The target is UPF0235 protein DRI91_05080 from an Aquificota bacterium.

Target sequence: MVSWYREGNRGTIIKVKVIPRSSKPGVQGVEGEYLKVRLKSPPVEGKANRELVEVLAKVLGVSKGQVEIIRGVKGRVKEVMLSGVRPEELEDLA

Starting binder, a nanobody numbered sequentially along its chain: QVQLVESGGGLVQAGGSLRLSCAASGLTFSDYVMGWFRQAPGKEREFVAAITMLDKTRYADSVKGRFTISRDNSKNTQYLQMNSLKPEDTAVYYCAAKRGVLRLELFDYAYWGQGTQVTVSS

Predicted structure:
């Protein structure tokens, strides 16, 4: 059973752990139950969340409208809905 | 202006090996998925291999175990090592690049090279 993503009602939900204040933003890889994502922003709700959406959309090749933080708006651990993405499409991301 | 330039194609006997290179300019490899596609005469272009910016690889079933894709980000170059070549591998091989890591086998790559001919004789 893959622990870092699960099927959701309109796409796939991924579990994300944010690494803030990074000089090199981007997806780091899967560690444990989380996709680790480096952000330039400090871990404050508004800026970091907007950057997370942008980084994920870019790396996955989907539009920003397909990427929605659904839990963990505050804090480093978040759940993100990827609309229109099937769980099997994520098998090779890690 | 993005440019992808393939090299290393040629004529080789069955069972032989070739190494293709694709050098890029106008983009940074660490931001892109790099792929290889091929087109034999009279056939549609088909997926061969891809490597993501996280170094995850995907291969077409027909080449698994024989071909290896790799990348050298410091040289903005990707490589396709082709071993145990068969006449069925004869095709023009194209380098391609896209940003997203999903659906690596689709033809939605943003940039394409001009192609390099690989001919495998019996």
């Amino acid at each position: 059973m893959v622990s870092w993503y699960r099927e959701g009602n309109r796409g796939t939900i991924i579990k994300v752990k944010v690494i803030p204040r990074s000089s090199k933003p981007g997806v780091q890889g899967v560690e444990g139950e989380y996709l680790k994502v480096r952000l330039k922003s400090p871990p404050v709700e508004g800026k970091a969340n907007r950057e997370l959406v942008e980084v994920l959309a870019k790396v996955l090749g989907v539009s920003k409208g397909q990427v929605e933080i659904i839990r963990g708006v505050k804090g480093r651990v978040k759940e993100v809905m990827l609309s229109g993405v099937r769980p099997e499409e994520l098998e090779d991301l890690a | 202006q993005v440019q992808l330039v393939e090299s290393g194609g040629g004529l080789v006997q069955a069972g032989g090996s070739l190494r293709l290179s694709c050098a890029a300019s106008g983009l940074t490899f660490s931001d892109y998925v790099m792929g290889w596609f091929r087109q034999a005469p009279g056939k549609e272009r088909e997926f061969v291999a891809a490597i993501t910016m996280l170094d995850k690889t995907r291969y077409a079933d027909s080449v698994k175990g024989r071909f290896t894709i790799s990348r050298d980000n410091s040289k903005n170059t990707q490589y396709l090592q082709m071993n145990s070549l068969k006449p069925e591998d004869t095709a023009v091989y194209y380098c391609a690049a896209k940003r997203g890591v999903l659906r690596l086998e689709l033809f939605d790559y943003a940039y394409w090279g001009q192609g390099t001919q690989v001919t495998v004789s019996s």

All structures and binding outcomes here are computed, not measured.

## Variant 1

The p.Leu54Val, p.Arg99Lys, p.Leu102Met variant is predicted to bind more weakly than the starting design, which remains the baseline. In that design, binder Leu54 (CDR2) rests against target Val27, while in CDR3 Arg99 lies beside the like-charged target Lys58 and Leu102 meets target Leu60, Val85 and Glu89. The substitutions are conservative, yet the variant cannot be placed reliably on the target, and no single one can be blamed.

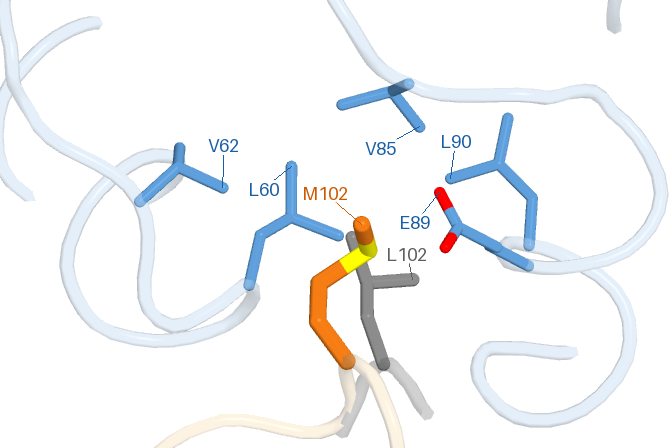
Close-up of p.Leu102Met near target Leu60, Val85 and Glu89, with the old side chain gray, the new one orange and target residues blue. These views use one predicted model apiece and draw its polar contacts as dashes; some don't hold up in repeat predictions, and the text doesn't count them.

## Variant 2

The binder is changed by p.Leu102Arg, and predicted binding is impaired. Arginine could pair with target Glu89, but it replaces a compact hydrophobic side chain that also meets target Leu60 and Val85. No dependable pose emerges to show such a pairing, and the baseline stands.

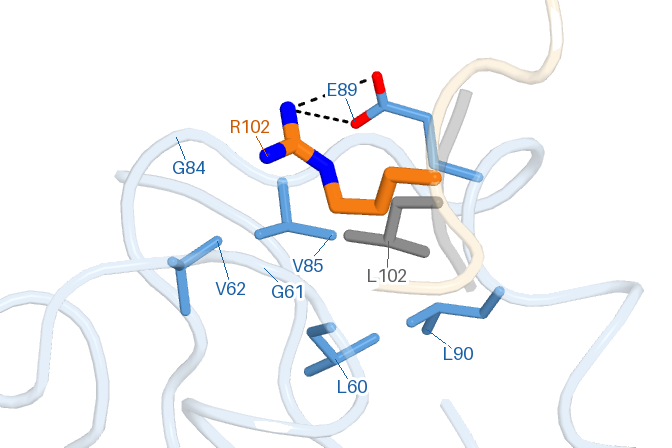
Close-up of p.Leu102Arg near target Leu60, Val85 and Glu89.

## Variant 3

Given p.Ser30Tyr, p.Asp31Gln and p.Leu102Arg, predicted binding rises, and this variant becomes the baseline. In CDR1, Ser30 and Asp31 had no steady contact. Now Tyr30 lies against target Lys24, and Gln31 hydrogen-bonds to the backbone of target Pro25. Arg102 gives up target Val85, keeps Leu60 and forms a salt bridge with Glu89. Binder Thr52 also gains a hold on target Asp92.

Since p.Leu102Arg alone was unfavorable, the CDR1 pair evidently matters, perhaps by steadying a pose in which the arginine can reach its partner.

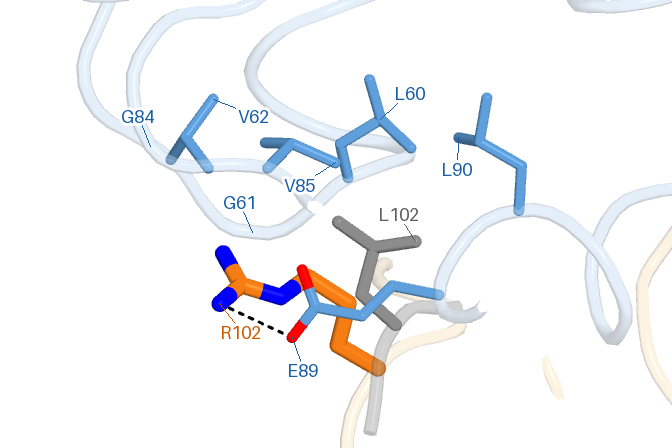
Close-up of p.Leu102Arg in this variant, with target Leu60, Val85 and Glu89.

## Variant 4

For p.Val101Phe, p.Arg102Ser and p.Leu104Gly, the affinity prediction is a large decline from the baseline. Binder Val101 had a backbone-to-backbone hydrogen bond with target Val59 and touched Leu93, while binder Leu104 touched target Asp92. The variant adds bulk at 101 and removes the side chains that reached Glu89 and Asp92. Its pose is uncertain, so these effects cannot be separated.

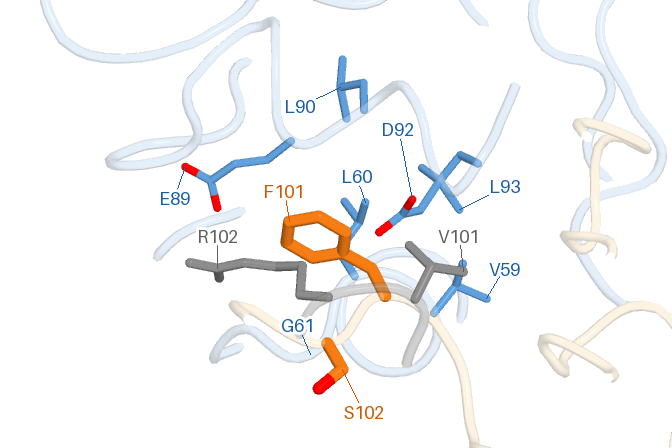
Close-up of p.Val101Phe and p.Arg102Ser near target Val59, Leu60, Glu89 and Leu93.

## Variant 5

The p.Tyr30Phe variant is predicted to be a far weaker binder than the baseline. Phenylalanine lies against target Lys24 just as tyrosine does, so the contacts do not explain the loss. The only chemical difference is the hydroxyl, which suggests that the ring's polar tip matters. Tyr30 stays.

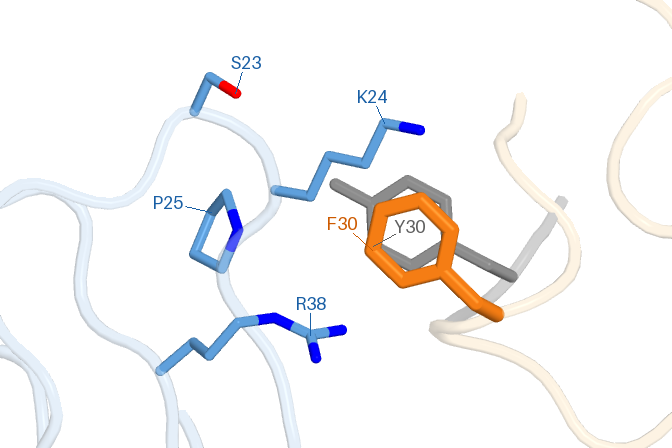
Close-up of p.Tyr30Phe beside target Lys24 and Pro25.

## Variant 6

With p.Val101Leu, the expected result is severe impairment, and the variant has no reliable pose. Leucine is also hydrophobic, but it is longer and branches farther from the backbone. Valine's compact shape probably lets it fit against target Leu93 while its backbone bonds to Val59. Val101 is retained.

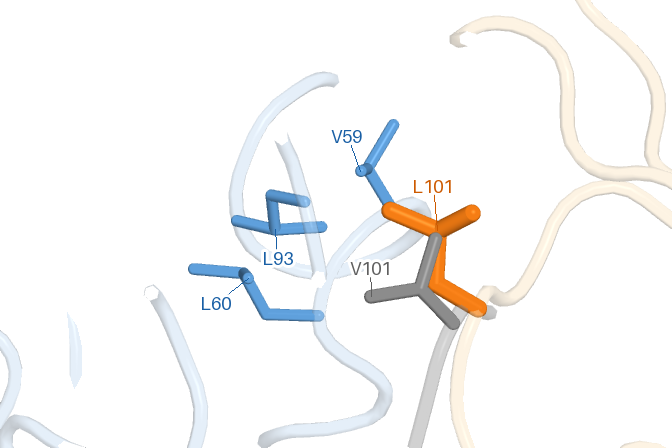
Close-up of p.Val101Leu among target Val59, Leu60 and Leu93.

## Variant 7

Modelled binding rises with p.Gly100Thr, which joins the baseline. Binder Gly100 only grazed target Lys58, Val59 and Gly61, where a helix ends. Thr100 hydrogen-bonds to the backbone of Val59 and Gly61, and binder Arg102 gains a bond to the backbone of target Leu60, although Thr52 releases Asp92. A helix end exposes unpaired backbone groups, which plausibly suit a small hydroxyl-bearing residue.

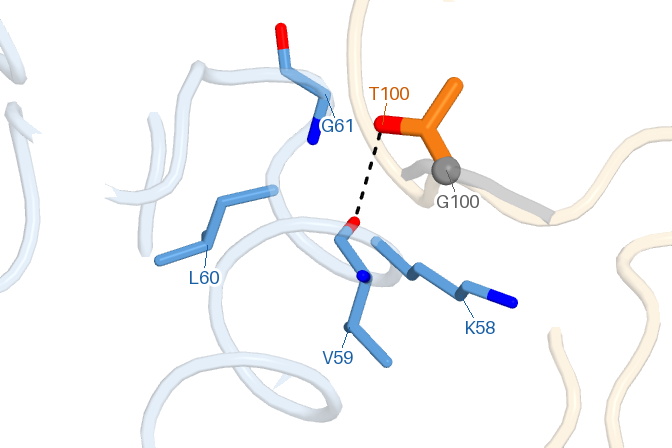
Close-up of p.Gly100Thr beside target Lys58, Val59, Leu60 and Gly61.

## Variant 8

The affinity forecast for p.Tyr30Gln is a steep decline, so tyrosine is kept. In the current baseline, Tyr30 both touches target Lys24 and hydrogen-bonds to the backbone of Pro25. Gln30 makes no steady contact. Binder Gln31 and Thr100 also lose their bonds to the target backbone, though Thr100 now touches Leu60. Polarity without the ring seems insufficient, and the effect reaches into CDR3.

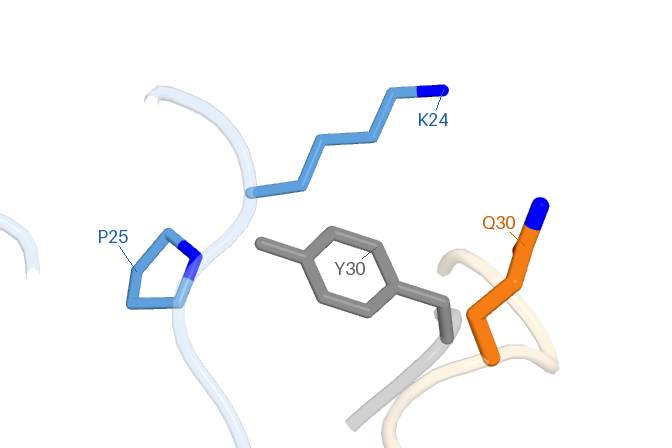
Close-up of p.Tyr30Gln beside target Lys24 and Pro25.

## Variant 9

The p.Tyr30Gln, p.Val101Arg, p.Arg102Ser variant is predicted to bind much more weakly than the baseline, and its placement is unresolved. It repeats the costly change at 30, puts a long, charged side chain where valine met target Val59 and Leu93, and removes the salt bridge to Glu89. What the CDR3 changes add to the loss is unknown.

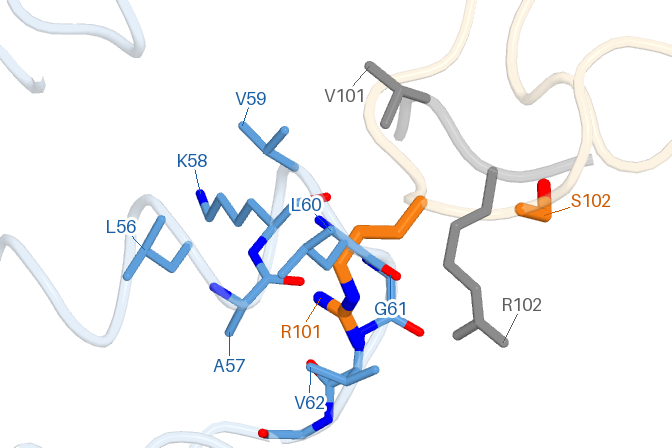
Close-up of p.Val101Arg and p.Arg102Ser laid onto the earlier design's pose, near target Lys58, Val59, Leu60 and Gly61.

## Variant 10

The binder receives p.Tyr30Trp, p.Arg58Tyr and p.Leu104Lys, and a large impairment is predicted. Trp30 preserves the contacts with target Lys24 and Pro25. At binder position 58 in CDR2, arginine's salt bridge to target Asp92 becomes a tyrosine hydrogen bond, and Lys104 loses leucine's marginal contact with that aspartate. Losing the charge pair is a plausible cause, but it is not tested alone. The baseline is unchanged.

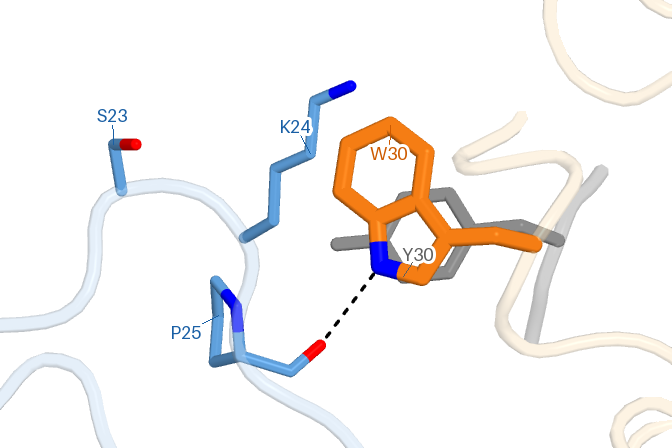
Close-up of p.Tyr30Trp beside target Ser23, Lys24 and Pro25.

## Variant 11

Given p.Met53Phe, computed binding rises, and the substitution is carried forward. Met53 in CDR2 had no steady contact, whereas Phe53 lies against target Val27 and Val59. Binder Leu54 leaves Val27 and now meets target Gln28, Gly29 and Leu93. The broad, rigid ring probably covers the hydrophobic surface between the target's strand and helix better than flexible methionine does.

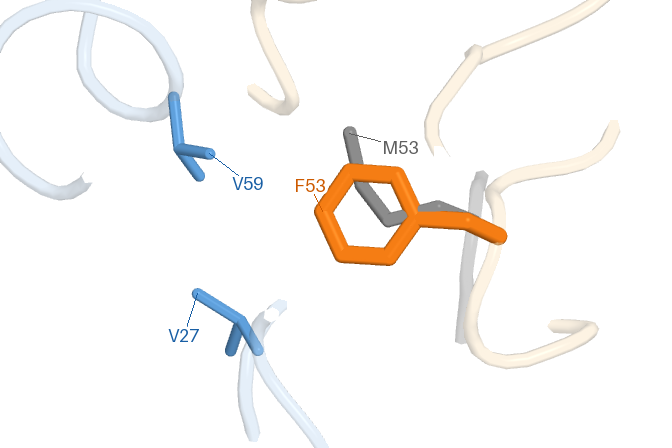
Close-up of p.Met53Phe with target Val27 and Val59.

## Variant 12

For p.Tyr30Phe, p.Phe53Ile and p.Arg99Gln, predicted affinity falls far below the baseline. Phe30 keeps target Lys24 but cannot reproduce tyrosine's bond to Pro25. Ile53 only brushes target Val27 and no longer reaches Val59. Gln99 stays against target Lys58 without the charge repulsion, but any benefit is masked in this combination.

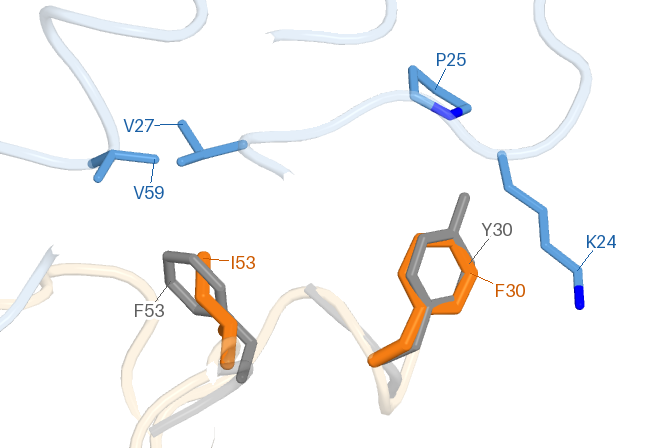
Close-up of p.Tyr30Phe and p.Phe53Ile with target Lys24, Pro25, Val27 and Val59.

## Variant 13

The p.Arg58Glu, p.Arg99Met, p.Arg102Pro variant is modelled as a far weaker binder than the baseline, with no trustworthy pose. Binder Glu58 would face the like-charged target Asp92. Pro102 can neither pair with target Glu89 nor donate a hydrogen bond to Leu60. Met99 removes a positive charge near target Lys58, but the loss of the salt bridges may outweigh that.

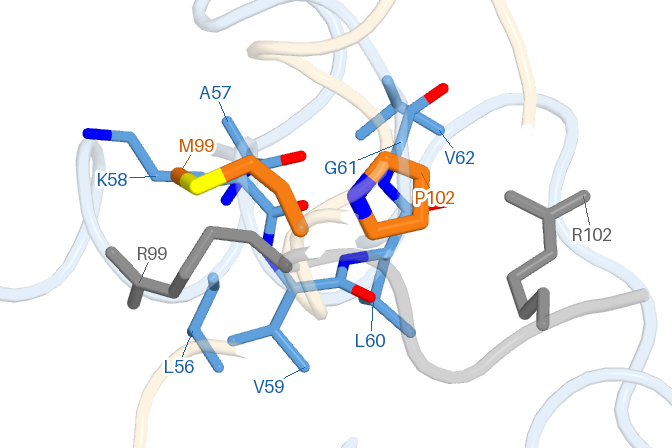
Close-up of p.Arg102Pro and p.Arg99Met laid onto the earlier design's pose, near target Lys58, Val59, Leu60 and Gly61.

## Variant 14

The binder is changed by p.Leu54Phe, p.Val101Ala and p.Leu104Val, and predicted binding is heavily impaired. Phenylalanine may crowd the site that Leu54 fills at target Gln28, Gly29 and Leu93. Alanine offers less surface than Val101 did to target Val59, Asp92 and Leu93, while Leu104 had hardly any contact to lose. Without a credible pose, these explanations are tentative. The baseline holds.

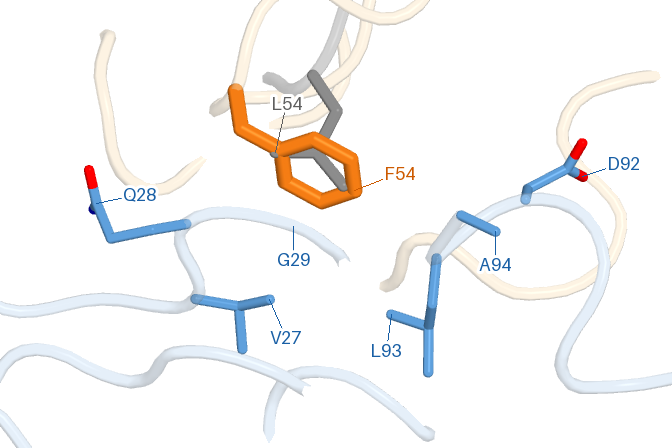
Close-up of p.Leu54Phe near target Gln28, Gly29 and Leu93.

## Variant 15

With p.Thr100Ile, expected binding drops sharply, so threonine stays. In the current baseline, Thr100 hydrogen-bonds to the backbone of target Lys58. Isoleucine is similarly branched but lacks the hydroxyl, and it simply rests against target Gly61. Binder Tyr30 and Gln31 also lose their bonds to Pro25, and binder Arg103 approaches the like-charged target Arg86. Alongside the result for glycine, this suggests that the helix end favors a hydrogen-bonding side chain over mere bulk.

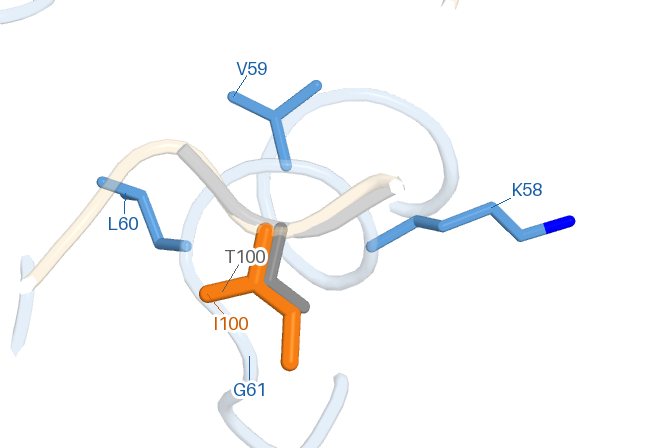
Close-up of p.Thr100Ile beside target Lys58, Val59, Leu60 and Gly61.

## Variant 16

The affinity prediction for p.Tyr30Asp, p.Arg99Glu and p.Arg102Leu is a large decline from the baseline. Asp30 and Glu99 form salt bridges with target Lys24 and Lys58, respectively, but binder residues 30 and 31 lose their bonds to Pro25. Leu102 touches target Leu60, Glu89 and Leu90 without arginine's salt bridge or backbone bond. Pairing with exposed lysines, which water already solvates well, apparently does not repay these losses.

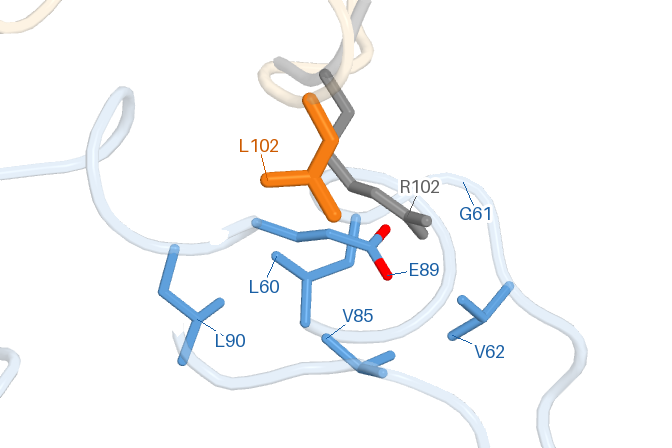
Close-up of p.Arg102Leu among target Leu60, Glu89 and Leu90.

## The resulting design

The best design is variant 11, which carries p.Ser30Tyr, p.Asp31Gln, p.Met53Phe, p.Gly100Thr and p.Leu102Arg. It is predicted to bind far better than the starting design, with a confidently modelled interface.

Final sequence: QVQLVESGGGLVQAGGSLRLSCAASGLTFYQYVMGWFRQAPGKEREFVAAITFLDKTRYADSVKGRFTISRDNSKNTQYLQMNSLKPEDTAVYYCAAKRTVRRLELFDYAYWGQGTQVTVSS

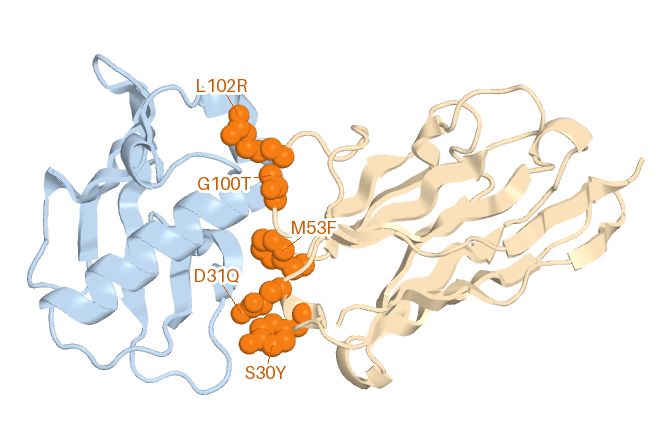
The whole final complex, with the target pale blue, the binder pale orange and side chains that differ from the start as orange spheres.

## What the target favors

The predictions favor hydrophobic cover over target Val27, Val59 and Leu93, supplied by an aromatic ring at binder position 53, leucine at 54 and a compact valine at 101, whose backbone also bonds to Val59.

Around that patch, they favor hydrogen bonds to exposed target backbone. Binder Tyr30 and Gln31 engage the Lys24–Pro25 loop, and position 30 appears to need both a ring and a polar group. At the target's Lys58–Gly61 helix end, a small hydroxyl-bearing side chain suits binder position 100.

The acidic target residues Asp92 and Glu89 pair with binder Arg58 and Arg102, respectively. Arg58 is never changed alone, and Arg102 appears in a favored design only alongside the CDR1 substitutions.

The predictions argue against replacing Tyr30, enlarging Val101 or giving up the hydroxyl at 100. They also disfavor trading the existing polar contacts for salt bridges to the target's lysines. Binder Arg99 remains close to target Lys58, and because it is only ever changed in combination, the value of relieving that repulsion is unknown.